Redesigning an antibody Fv against the ComEA helix-hairpin-helix region

The target is the helix-hairpin-helix repeat region of competence protein ComEA from Enterobacterales: MVDTKKEPPSNRISINTATAEQLAKSLNGIGMKKAEAIVSYREQYGRFTELEQLQEVSGIGSSFLERNSAKLKL

The starting Fv is: VH: EVQLQQSGVELVRAGSSVKMSCKASGYTFTKYYMNWVKQRPGQGLEWIGYNRISLGKIAYNEKFKGKTTLTVDKSSSTAYMQLRSLTSEDSAVYFCARPNHPYGRIGFAYWGQGTTLTVSS VL: DIQMTQIPSSLSASLGDRVSISCRASQDLEFGVNWYQQKPDGTIKLLIYFSDKLQSGVPSRFSGSGSGTDYSLTISNLEQEDIATYFCQQFYSDTSTFGGGTKLEIK

HC and LC mark the antibody's heavy and light chains, each numbered sequentially. The site combines a target loop, Gly46 to Glu50, with flanking helices that present Tyr41 and Tyr45 on one side and Glu52, Gln53, Gln55 and Glu56 on the other. All structures and binding effects here are computed, not measured.

Step 1. Serine goes in place of HC Tyr33, alanine of HC Ser54, threonine of LC Phe31 and glutamate of LC Ser93. The first two originals hydrogen-bond to target Glu50 and Glu52 respectively, and the phenylalanine rests on target Thr49. Predicted binding is reduced, with no reliable pose. Removing those hydrogen bonds may contribute.

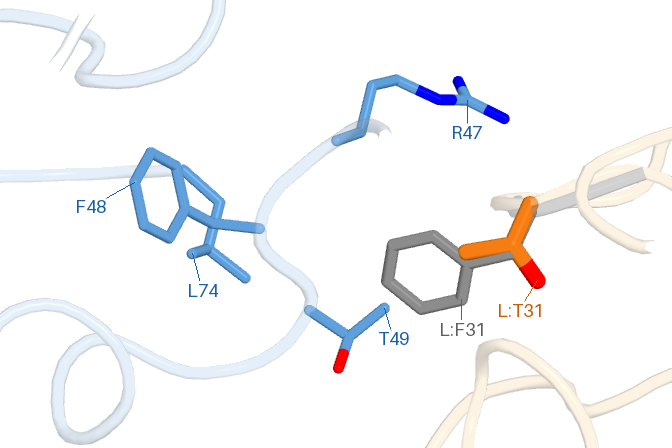
Threonine (orange) in place of LC Phe31 (gray), overlaid on the earlier pose beside target Arg47, Phe48 and Thr49 (blue). Dashes in these pictures mark polar contacts in a single prediction; a bond that most other predictions lack is treated as absent in the text.

Step 2. Histidine goes in place of HC Arg52, which salt-bridges target Glu50 and Glu52, with methionine in place of LC Phe31 and threonine of LC Ser93. Predicted affinity falls, and the placement is uncertain. Short, mostly neutral histidine probably serves the two carboxylates poorly.

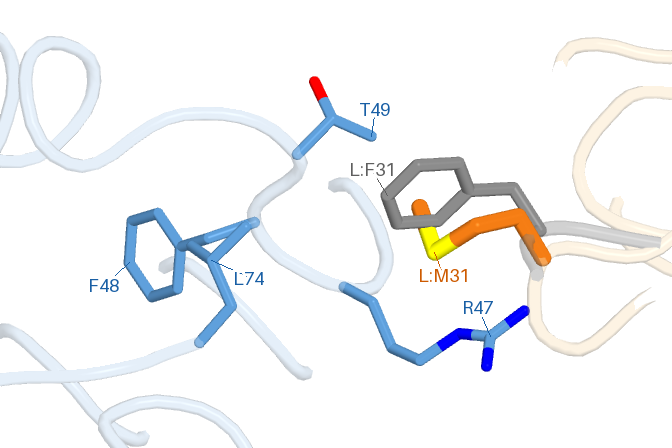
Methionine in place of LC Phe31, overlaid on the earlier pose near target Arg47 and Thr49.

Step 3. Asparagine goes in place of HC Ser54, glutamine of HC Tyr103 and threonine of HC Gly104. The tyrosine lies across target Glu52, Gln53, Gln55 and Glu56. A predicted loss follows, without a dependable pose, perhaps because no ring now covers that helix.

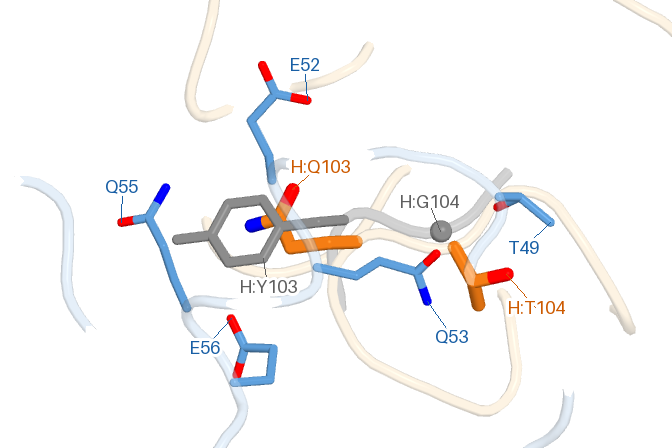
Glutamine and threonine in place of HC Tyr103 and Gly104, near target Gln53 and Glu56.

Step 4. Lysines go in place of HC Arg52 and Leu55, both touching target Glu52, with tyrosine in place of LC Phe31, on target Thr49, and glutamine of the noncontacting LC Tyr92. Predicted binding is improved, making this the running best. HC Lys52 keeps both salt bridges, and HC Lys55 adds one to target Glu52. LC Tyr31 packs against target Arg47 and Thr49 and hydrogen-bonds to the Phe48 backbone. Elsewhere, HC Arg105 gains a bond to the target backbone while LC Tyr49 loses one. The added charge and hydroxyl may both help.

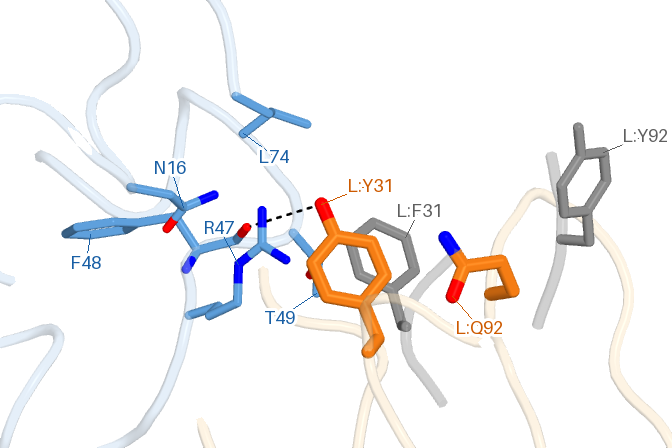
Tyrosine and glutamine in place of LC Phe31 and Tyr92, with target Arg47, Phe48 and Thr49.

Step 5. Valine goes in place of HC Lys55, serine of HC Gly104, glycine of LC Tyr31 and leucine of LC Lys53. That last lysine touches target Tyr45 and Gly46 and bonds to the Glu43 backbone. The variant is predicted to bind worse and cannot be placed reliably. Losing both amines and a ring plausibly strips several anchors.

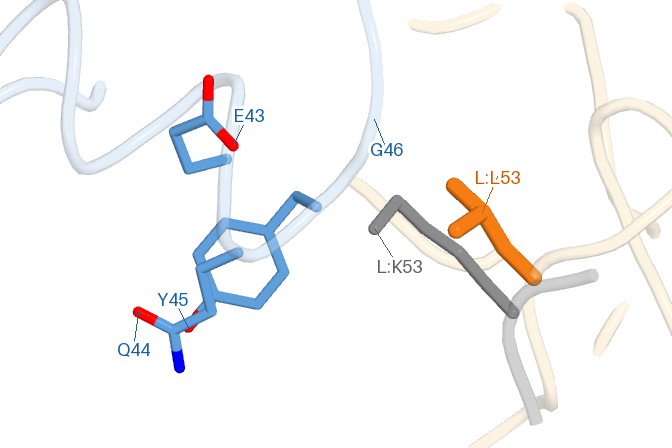
Leucine in place of LC Lys53, near target Glu43, Tyr45 and Gly46.

Step 6. Glycine goes in place of HC Ser54, phenylalanine of HC Tyr103 and proline of LC Phe50, which covers target Gly46, Arg47 and Thr49. The modelled interface deteriorates. HC Phe103 preserves the helix contacts, but LC Pro50 reaches only target Gly46, and hydrogen bonds to target Arg47, Phe48 and Glu52 disappear. Proline and glycine seem the likelier causes.

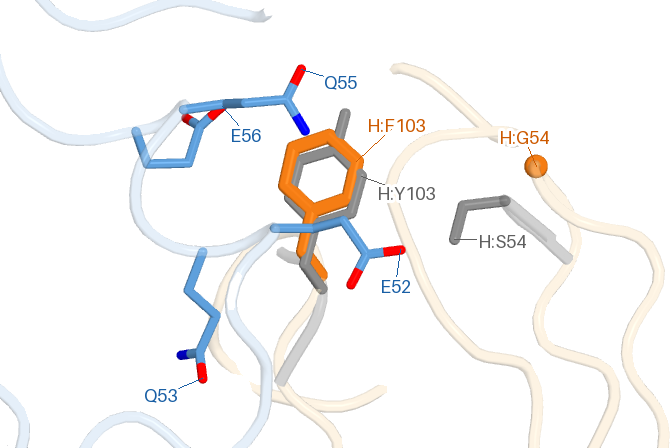
Phenylalanine and glycine in place of HC Tyr103 and Ser54, with target Glu52 and Glu56.

Step 7. Lysine goes in place of HC Ser54, histidine of HC Tyr103 and aspartate of LC Lys53, all three originals touching the target helices. Predicted affinity falls sharply, leaving no trustworthy pose. Aspartate may be particularly costly, bringing negative charge toward target Glu43.

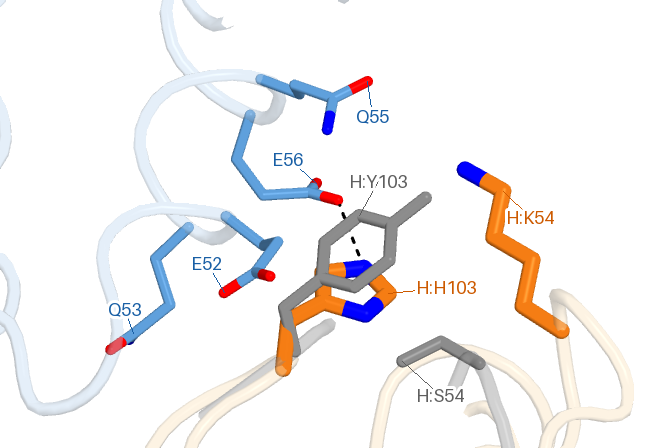
Histidine and lysine in place of HC Tyr103 and Ser54, with target Glu52 and Glu56.

Step 8. Leucine goes in place of HC Lys31, arginine of HC Tyr103, tryptophan of LC Tyr49 and valine of LC Phe50. HC Lys31 and LC Tyr49 only graze the target, while the other two cover its helix and loop. Predicted binding is reduced. HC Arg103 salt-bridges target Glu56 and LC Trp49 meets target Tyr45, but LC Val50 scarcely reaches the loop and HC Ser54 loses its hydrogen bond. These losses apparently outweigh the additions.

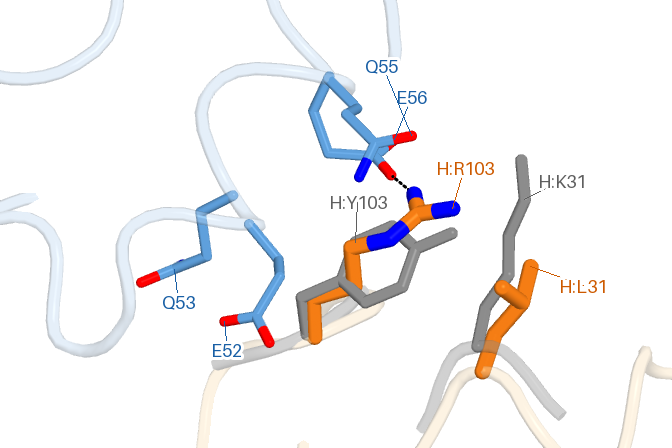
Arginine and leucine in place of HC Tyr103 and Lys31, with target Gln55 and Glu56.

Step 9. Lysine goes in place of HC Tyr33, a partner of target Glu50, with aspartate in place of LC Glu30 and asparagine of LC Tyr31, both partners of target Arg47. The predicted loss is large, and the pose unresolved. The shorter LC side chains may fail to reach the loop.

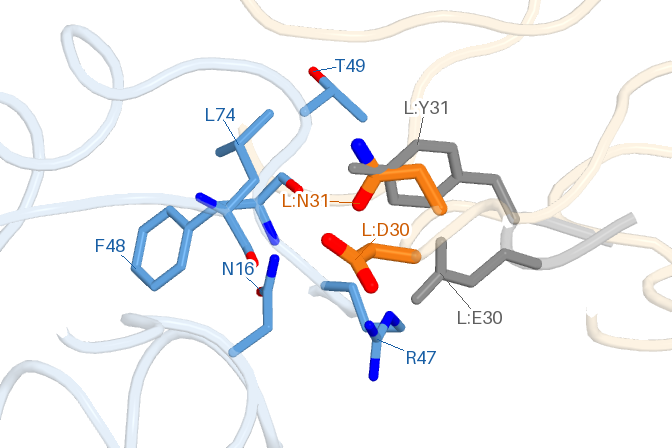
Aspartate and asparagine in place of LC Glu30 and Tyr31, near target Arg47 and Thr49.

Step 10. Phenylalanine goes in place of HC Pro102, arginine of HC Ile106 and histidine of LC Tyr31. The proline rests on target Glu56, the others on target Thr49. Predicted binding is greatly reduced. No reliable pose shows why, though the larger HC residues could crowd the interface.

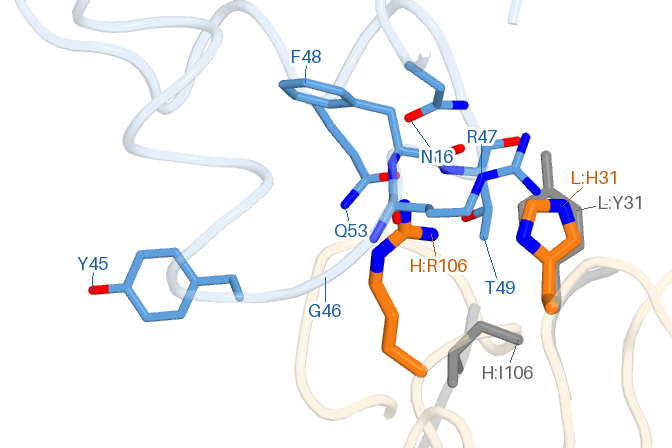
Histidine and arginine in place of LC Tyr31 and HC Ile106, overlaid on the earlier pose near target Thr49.

Step 11. Arginines go in place of HC Lys52, which pairs with target Glu50 and Glu52, and HC His101, which lies against target Tyr45, with phenylalanine in place of HC Tyr103. Predicted affinity rises, and all three replacements enter the running best. HC Arg52 adds packing against target Glu50, HC Arg101 adds a hydrogen bond to target Tyr41, and HC Phe103 still covers the helix. Arginine's reach may explain the gain, though no replacement is tested alone.

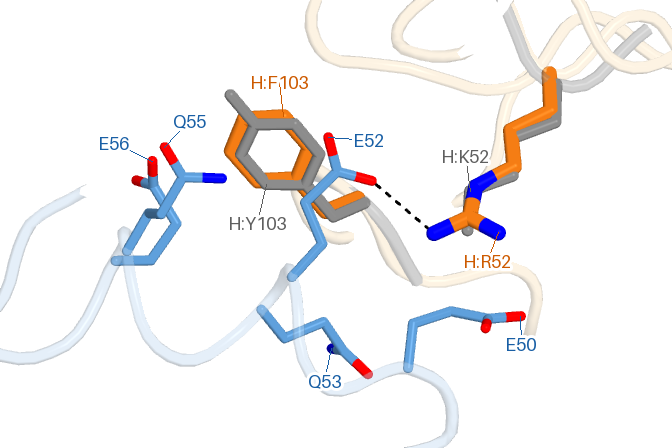
Phenylalanine and arginine in place of HC Tyr103 and Lys52, with target Glu50, Glu52 and Glu56.

Step 12. Glutamine goes in place of HC Tyr33 and leucine of LC Phe50, whose rings meet target Glu50 and the preceding loop residues respectively. The design is predicted to bind far worse, with no credible pose. At least one of these flat surfaces appears important.

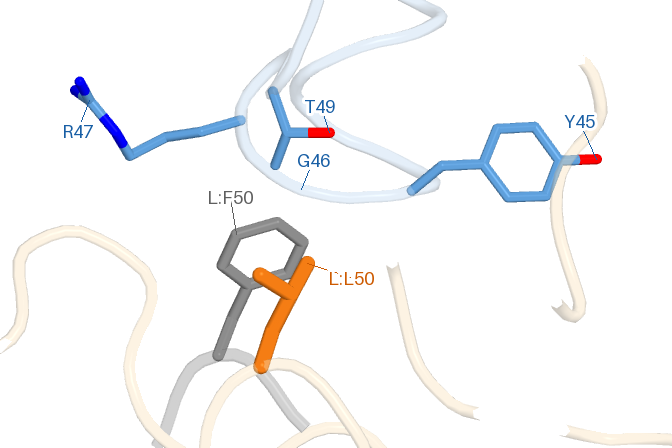
Leucine in place of LC Phe50, near target Gly46, Arg47 and Thr49.

Step 13. Isoleucine goes in place of HC Arg101, glutamine of HC Gly104 and threonine of HC Arg105. The first arginine bonds to target Tyr41, the second to target Glu50 and the Thr49 backbone. The modelled interface deteriorates. HC Gln104 packs against target Gln53, but this probably cannot repay the loss of those polar bonds.

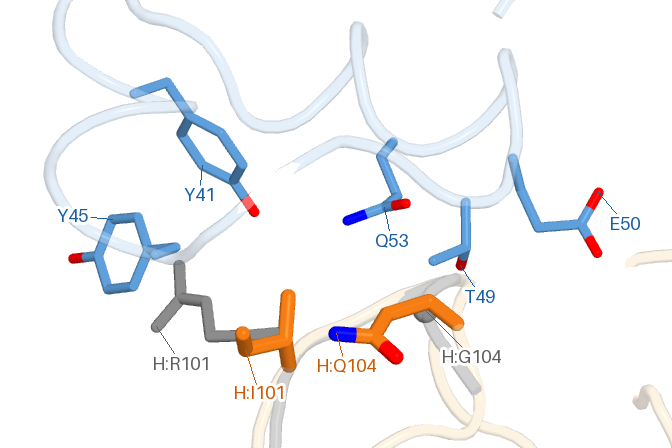
Isoleucine and glutamine in place of HC Arg101 and Gly104, with target Tyr41, Tyr45 and Gln53.

Step 14. Isoleucine goes in place of HC Ser54 and lysine of HC Arg105, partners of target Glu52 and Glu50 respectively. Predicted affinity falls. HC Ile54 makes no lasting contact, and HC Lys105 merely rests on target Thr49. A salt bridge from HC Lys55 to target Glu52 seems insufficient compensation.

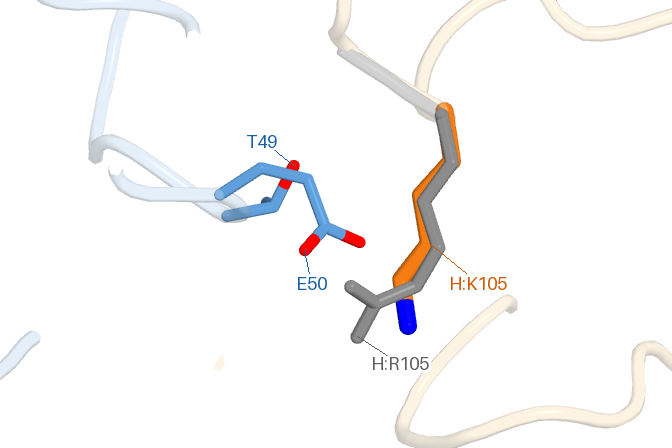
Lysine in place of HC Arg105, beside target Thr49 and Glu50.

Step 15. Asparagine goes in place of HC Ser54, lysine of HC Arg105, phenylalanine of LC Tyr31 and methionine of LC Phe50. The last three originals all touch target Thr49. The result is a predicted loss. Both HC replacements keep their glutamate partners, but LC Phe31 cannot bond to the target Phe48 backbone and LC Met50 misses target Thr49, suggesting a looser hold on the loop.

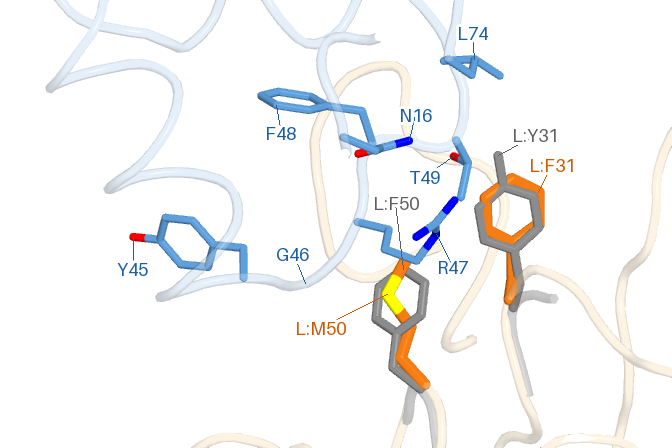
Methionine and phenylalanine in place of LC Phe50 and Tyr31, near target Arg47, Phe48 and Thr49.

Step 16. Leucine goes in place of HC Lys55, against target Glu52, and aspartate of LC Tyr31, against the target loop. Predicted binding is sharply reduced, and the pose is uncertain. Since the starting design accommodates this leucine, exchanging the ring for a short acid is the likelier cause.

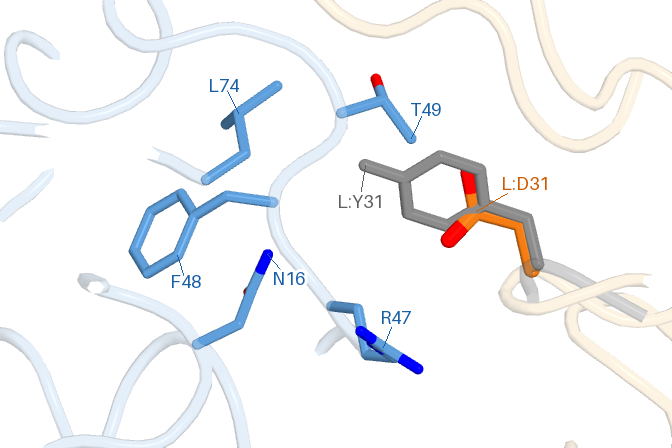
Aspartate in place of LC Tyr31, overlaid on the earlier pose near target Arg47 and Phe48.

Step 17. Lysine goes in place of HC Arg52, which bridges target Glu50 and Glu52, and serine of LC Asp52, which has no stable target contact. A predicted gain makes this the running best. HC Lys52 retains both salt bridges, LC Ser52 makes no lasting contact, and HC Lys55 stops packing against target Glu52. The contacts do not explain the gain, though shedding negative charge may suit this acidic site.

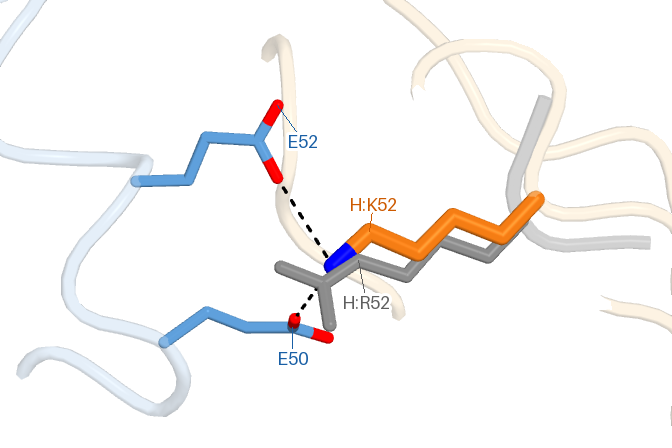
Lysine in place of HC Arg52, beside target Glu50 and Glu52.

The overall best design accumulates steps 4, 11 and 17 and is predicted to bind far better than the start, with moderate confidence in its modelled interface: VH: EVQLQQSGVELVRAGSSVKMSCKASGYTFTKYYMNWVKQRPGQGLEWIGYNKISKGKIAYNEKFKGKTTLTVDKSSSTAYMQLRSLTSEDSAVYFCARPNRPFGRIGFAYWGQGTTLTVSS VL: DIQMTQIPSSLSASLGDRVSISCRASQDLEYGVNWYQQKPDGTIKLLIYFSSKLQSGVPSRFSGSGSGTDYSLTISNLEQEDIATYFCQQFQSDTSTFGGGTKLEIK

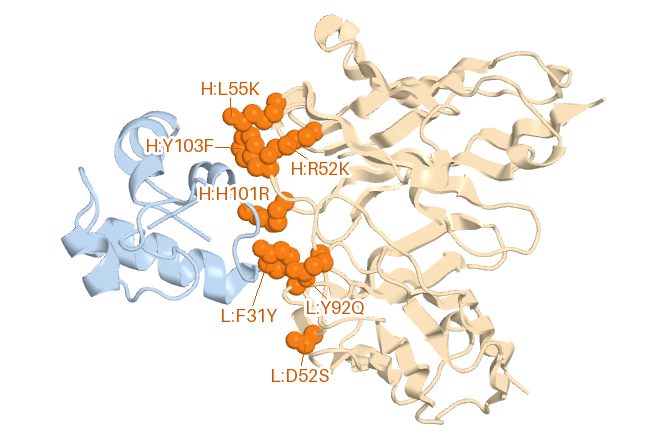
The final complex, with the target pale blue, the binder pale orange and side chains differing from the start as orange spheres.

The predictions favor positive charge and hydrogen-bond donors facing the target's glutamates. Lysine or arginine at HC 52 pairs with target Glu50 and Glu52, supported by HC Tyr33, Ser54 and Arg105, while HC Lys31 meets target Glu56. Arginine at HC 101 reaches target Tyr41 and Tyr45.

They also favor aromatic cover: phenylalanine or tyrosine at HC 103 over the helix, and LC Tyr31 and Phe50 over the loop, where LC Glu30 pairs with target Arg47. Variants that trade these rings for smaller or nonaromatic side chains, replace HC Ser54 or Arg105, or put aspartate at LC 31 or 53 are all predicted to bind worse. Because the replacements come in groups, each individual preference remains an inference.